Researcher: An isoleucine sits on one of the target's helices, with binder side chains gathered around it. The target is the large ribosomal subunit protein uL30 from TACK group archaea, and the binder is a 93-residue minibinder.

Target sequence: MPLFAVVRIKGTVNVRHDMRITMDLLNVRRKFWASVVPGTDSYMGMLEKVKDFVTYGEIDRETLKLLILKRGVTKNGERITEEVIRRNTNYGGIDEFVDALISEKVKLSDFNWIKPYFRLTPPKGGFKKSTKRPFSDGGELGYRGSSINELLRRMI

Starting design: DEEDKKIQDFLLNITEKQFESLVEYLKNNEEEGIVVLILLVQRLMRAEDDEDFHILFQRILQMVKIVSEEEVMKYASEEEQKLLRLWYNHVNQ

In silico complex, binder last:
Amino acid sequence: MPLFAVVRIKGTVNVRHDMRITMDLLNVRRKFWASVVPGTDSYMGMLEKVKDFVTYGEIDRETLKLLILKRGVTKNGERITEEVIRRNTNYGGIDEFVDALISEKVKLSDFNWIKPYFRLTPPKGGFKKSTKRPFSDGGELGYRGSSINELLRRMI
Amino acid sequence: DEEDKKIQDFLLNITEKQFESLVEYLKNNEEEGIVVLILLVQRLMRAEDDEDFHILFQRILQMVKIVSEEEVMKYASEEEQKLLRLWYNHVNQ
Repeated sequence: MPLFAVVRIKGTVNVRHDMRITMDLLNVRRKFWASVVPGTDSYMGMLEKVKDFVTYGEIDRETLKLLILKRGVTKNGERITEEVIRRNTNYGGIDEFVDALISEKVKLSDFNWIKPYFRLTPPKGGFKKSTKRPFSDGGELGYRGSSINELLRRMI
Repeated sequence: DEEDKKIQDFLLNITEKQFESLVEYLKNNEEEGIVVLILLVQRLMRAEDDEDFHILFQRILQMVKIVSEEEVMKYASEEEQKLLRLWYNHVNQ
């Protein structure tokens, strides 16, 4: 089952309560927040519901590693480093931590010491296409498959 | 109805520590827990401020973990049920 990265692109102005609740459950409360979720039927249904506000796709191992190291923050505000991982888990460092996440032995939400979301910057070079149209139709919204990794690297 | 609005505003404005204490009490007081959960949803439905919405969202998330879905749905309105299912479906997956 692949891991999906979810990136909030659109703000919250005049958004229905059920859409806001769904995005809060996905841990993308604010514009340019990102989260990582398993590709379960439940999460895929949530992503479909909010597809006009987010973009998402299958995150690869190297992008996930980069995301955690560059944007990962503890609930106390510390950046996530090798030492932070060793201090808070039985893992030897980032590679073992990422491998456990990719294999879905653990979820980020299983840990009480890490924030379940990542604050990103706007993408370097800006959005190349419309933020009002789906990726499949020449825009930026919704499912983008492995292209999520290129976008994330421009926002980390 | 005016009393309900006062209680709703109280549930929003108490501190996180005070709310956690309330949750501990409600674990063994299900009938009162159902009322609190419904009042929180009602307050969220009329929240205008983003931070208020977030506080209420998080408090509802805590409450659905201690209040039976079957029991609260007996008392919730149709619109409240629709919103509550989002939290319950998430915590039960």

What does the site look like?

Modeller: That isoleucine is the target's I21. With L25 and Y43 it offers a nonpolar surface, bordered by D18, D24, R20, R29 and R30, and the binder meets it mainly with helices 4 and 6. Every structure and outcome here is computed, so however plausible, none is a measurement. Each round is compared with the reference, the leading design at that point.

Researcher: The first round pairs the binder mutations F53Y and L83M. What do the original residues touch?

Modeller: F53 rests against the target's H17, R20 and I21, and L83 against D18 and I21. The pair is expected to hurt. Y53 keeps R20 and hydrogen-bonds to the I21 backbone but leaves H17, while M83 trades D18 for H17. Disturbed packing around I21 may be the cost, though either mutation could be responsible.

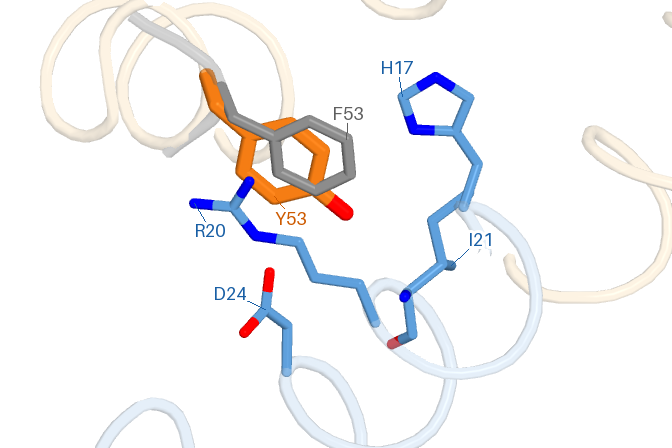
F53Y near the target's H17, R20, I21 and D24, with the old side chain gray, the new one orange and target residues blue. Here and below, any dashes link polar atoms that lie close in one sampled model; the text goes by what most predictions agree on, which may be fewer bonds.

Researcher: What about K82Y, on helix 6?

Modeller: K82 only grazes the target's D18. The variant scores level with the reference. Y82 lies against D18 and hydrogen-bonds to it and the target's K49, but such bonds may merely replace those to water. K82 stays.

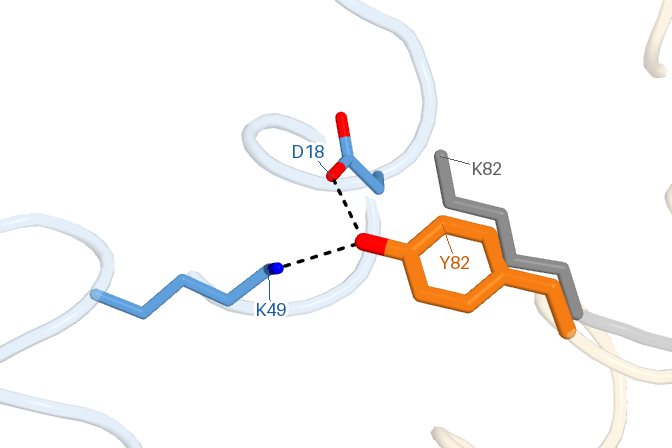
K82Y with the target's D18 and K49.

Researcher: And F53M with Q93E?

Modeller: F53 covers the target's H17, R20 and I21, while the terminal Q93 hydrogen-bonds to S42 and leans on Y43. Together these are predicted to impair binding severely, and no reliable complex emerges. Losing the ring or adding a charge could each explain it.

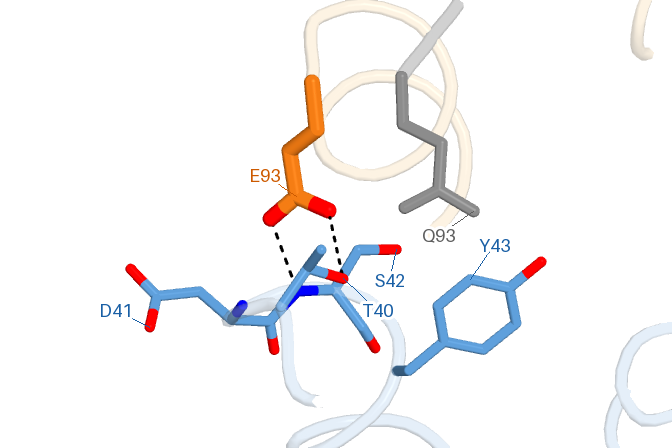
Q93E with the target's T40, D41, S42 and Y43.

Researcher: K17E reverses a charge on binder helix 2. Does that matter?

Modeller: K17 has no consistent contact with the target. The predicted effect is neutral. E17 makes none either, and although Q93 slips off the target's Y43, that has no evident cost. The mutation is not kept.

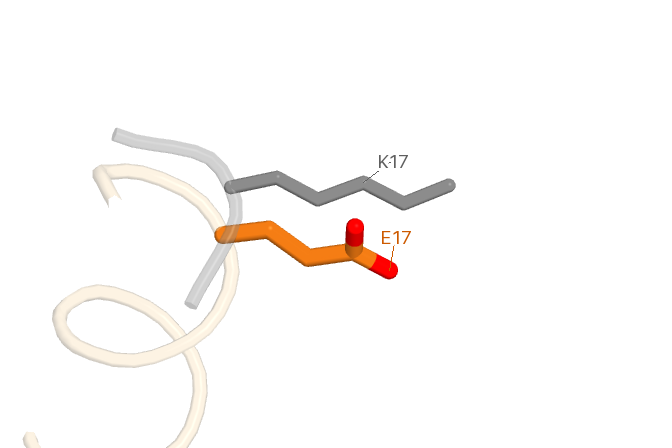
K17E, with no target residue near enough to draw.

Researcher: How does F53S fare?

Modeller: It removes the ring that lies over the target's H17, R20 and I21, and it scores far below the reference. The binder's placement becomes uncertain. Serine is small and polar, so it probably leaves that surface uncovered, and here the loss belongs to position 53 alone.

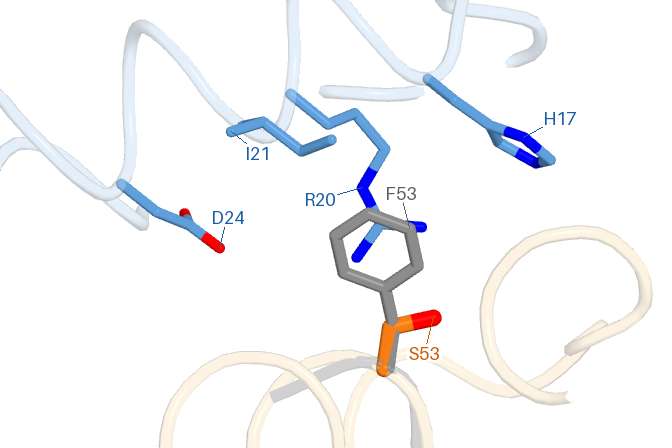
F53S overlaid on the reference pose, near the target's H17, R20, I21 and D24.

Researcher: What happens with H90M?

Modeller: H90, on helix 6, sits against the target's L25 and Y43. Methionine there is expected to hurt badly, with no dependable docked structure. A flexible chain may be a poor substitute for a flat ring beside Y43.

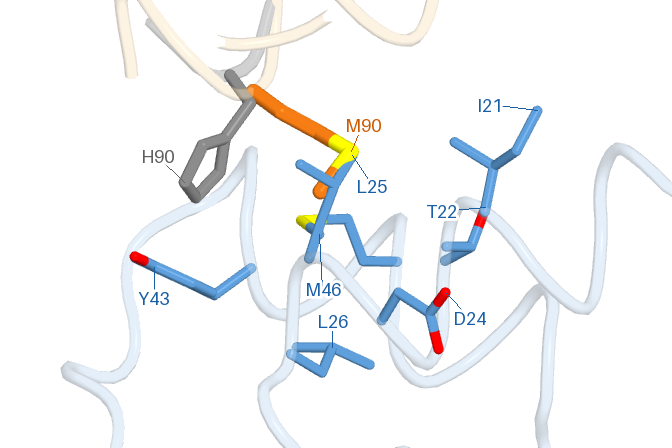
H90M overlaid on the reference pose, with nearby target residues including L25, Y43 and M46.

Researcher: And D50Y, on helix 4?

Modeller: D50 forms salt bridges with the target's R20, R29 and R30. The mutation is predicted to impair binding greatly and leaves the pose unresolved. Tyrosine presumably brings bulk into the arginine cluster while removing the charge that complements it.

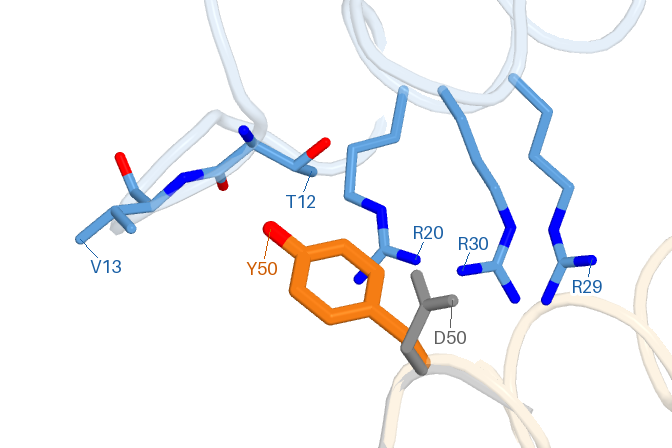
D50Y overlaid on the reference pose, near the target's T12, V13, R20, R29 and R30.

Researcher: What about M45H plus W87V?

Modeller: M45 brushes the target's H17, and W87 presses against I21. This variant scores far below the reference, without a trustworthy pose. Valine could leave a cavity where the large indole sits, but the histidine may contribute too.

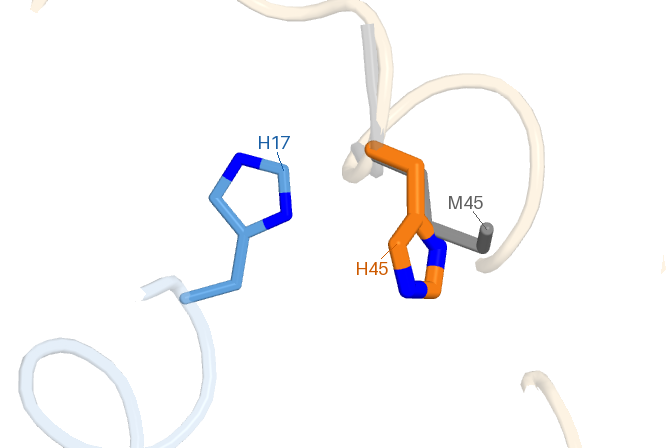
M45H overlaid on the reference pose, beside the target's H17.

Researcher: Next is L44K with E51R.

Modeller: L44 lightly contacts the target's H17 and I21, and E51 forms salt bridges with R29 and R30. The combination is expected to hurt a great deal, and no convincing arrangement appears. R51 would face like charges, and K44 would bring a charge near nonpolar I21, so both are suspects.

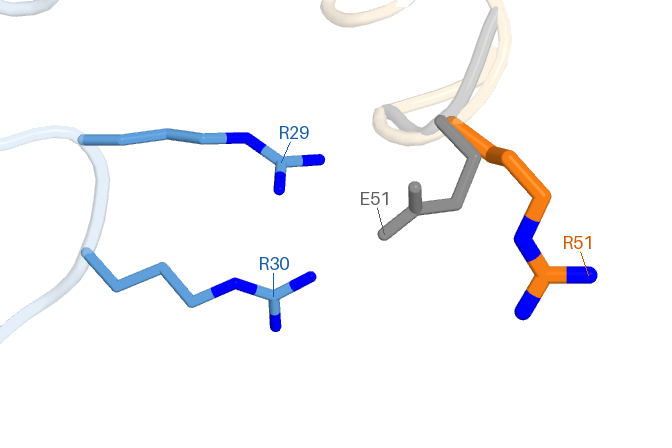
E51R overlaid on the reference pose, beside the target's R29 and R30.

Researcher: And I34K with H90F?

Modeller: I34, on helix 3, makes no lasting target contact, while H90 meets L25 and Y43. The pair is predicted to improve binding, and it becomes the reference. K34 also stays clear of the target, whereas F90 keeps both partners and reaches M46. A nonpolar ring plausibly suits this patch, which fits the methionine result, but neither mutation is tested alone.

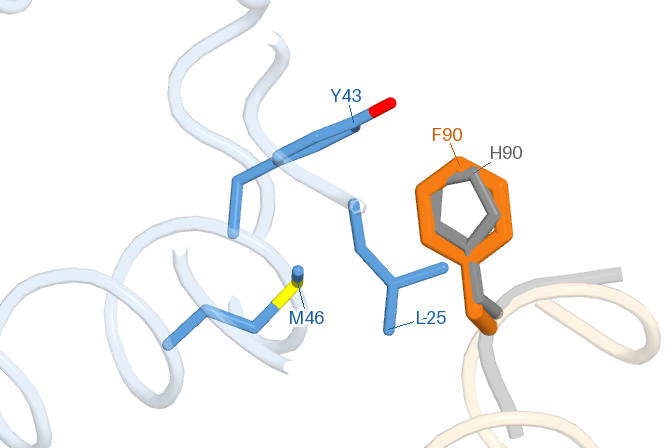
H90F with the target's L25, Y43 and M46.

Researcher: L83I swaps one isomer for another. What follows?

Modeller: L83 lies against the target's D18 and I21. Isoleucine scores below the reference. It retains I21 but loses D18, perhaps because branching close to the backbone changes its reach. Hydrophobicity alone seems insufficient here.

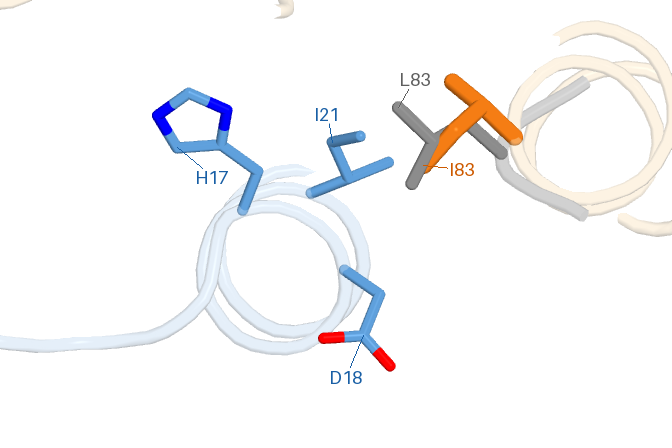
L83I with the target's H17, D18 and I21.

Researcher: What does K17E do in this reference?

Modeller: The binder's K17 still lacks a stable target contact. Again the prediction is essentially unchanged. E17 finds no partner, presumably being too far away, and the lysine remains.

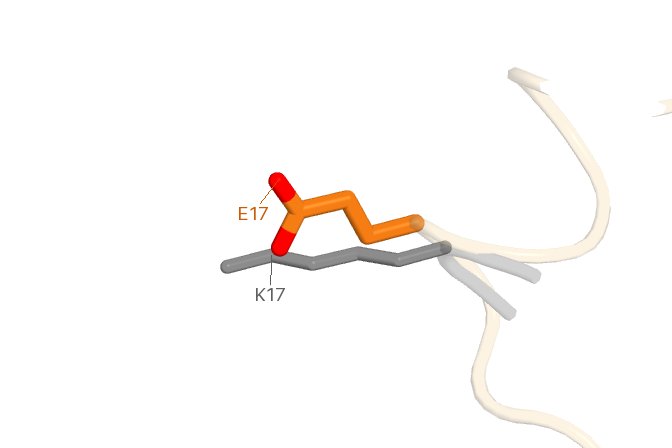
K17E, with no target residue within drawing range.

Researcher: How about M45L with W87M?

Modeller: In this reference M45 has a backbone hydrogen bond with the target's H17, and W87 rests on I21. These mutations are expected to hurt. L45 only skims H17, and M87 makes faint contact with I21 and L25. Looser packing is a likely cause, though the lost hydrogen bond could matter too.

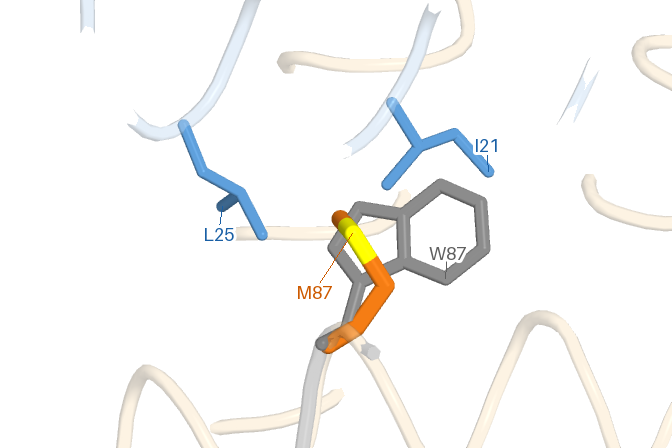
W87M with the target's I21 and L25.

Researcher: And L83H?

Modeller: It replaces the leucine touching the target's D18 and I21. A large impairment of binding is predicted, with no settled pose. A rigid, polar ring probably fits poorly against I21, which agrees with the other variants in suggesting a need for leucine's shape and nonpolar character.

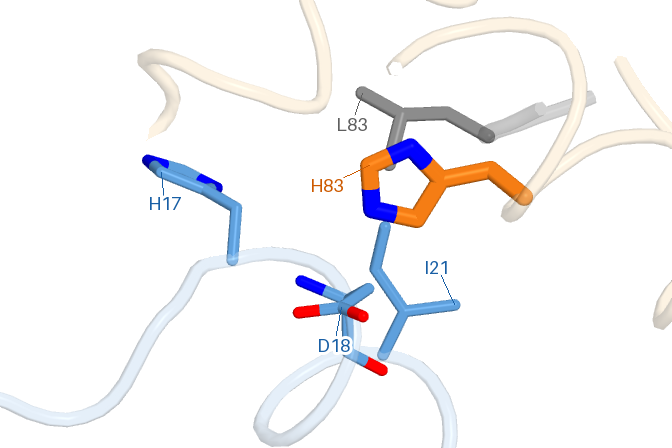
L83H overlaid on the reference pose, near the target's H17, D18 and I21.

Researcher: What about F57V, on helix 4?

Modeller: F57 lies across the target's I21, D24 and L25. Valine scores above the reference and is carried forward. V57 touches the same residues, while the binder's H54 and Q58 gain hydrogen bonds to D24, and H54 also nestles against it. D50 gives up its salt bridges to R29 and R30 but keeps R20. The smaller side chain may let the helix settle closer to D24.

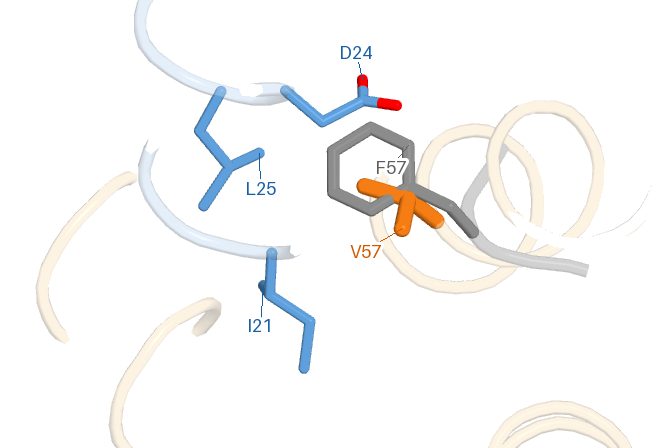
F57V with the target's I21, D24 and L25.

Researcher: And L40A with K82Y?

Modeller: Neither L40 nor K82 holds a regular target contact in this reference. The pair is expected neither to help nor to hurt. A40 stays out of contact, and Y82 again leans on the target's D18 and hydrogen-bonds to D18 and K49. As before, the extra contacts bring no evident gain, and the pair is not adopted.

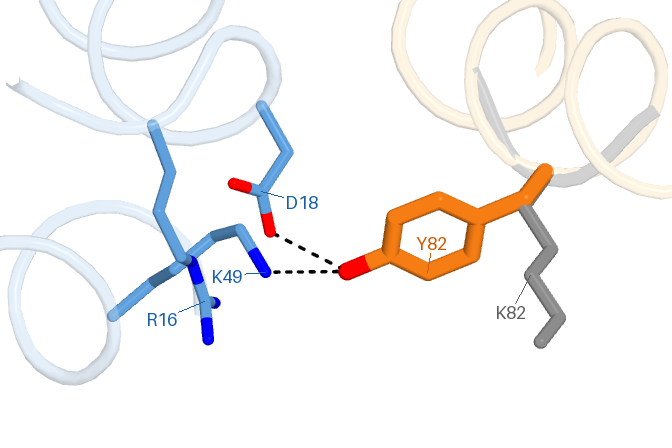
K82Y with the target's R16, D18 and K49.

Researcher: Which design comes out best overall?

Modeller: The one carrying I34K, F57V and H90F. It scores far above the start, and its predicted interface is confident.

Final design: DEEDKKIQDFLLNITEKQFESLVEYLKNNEEEGKVVLILLVQRLMRAEDDEDFHILVQRILQMVKIVSEEEVMKYASEEEQKLLRLWYNFVNQ

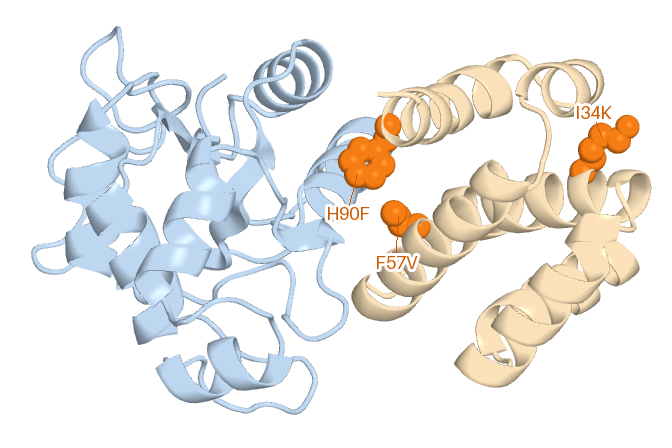
The final complex, with the target pale blue, the binder pale orange and side chains that differ from the start as orange spheres.

Researcher: So what does this target want from a binder?

Modeller: The predictions favor close nonpolar cover for the target's I21, supplied by the binder's L44, F53, V57, L83, L86 and W87. Phenylalanine at 53 and leucine at 83 have the clearest support. Tryptophan at 87 looks preferable too, though its replacements all come with a second mutation. The target's L25, Y43 and M46 appear to suit an aromatic ring at binder position 90.

At position 57, valine is favored over phenylalanine, apparently leaving room for H54 and Q58 to hydrogen-bond with the target's D24. Acidic side chains suit the arginines, with binder D50 facing R20 and E51 facing R29 and R30.

The predictions argue against small or polar replacements at 53 and 83, isoleucine at 83, methionine at 90, tyrosine at 50 and, less certainly, positive charge at 44 or 51. Reversing the charge at binder position 17 or adding hydrogen bonds from 82 offers no predicted benefit.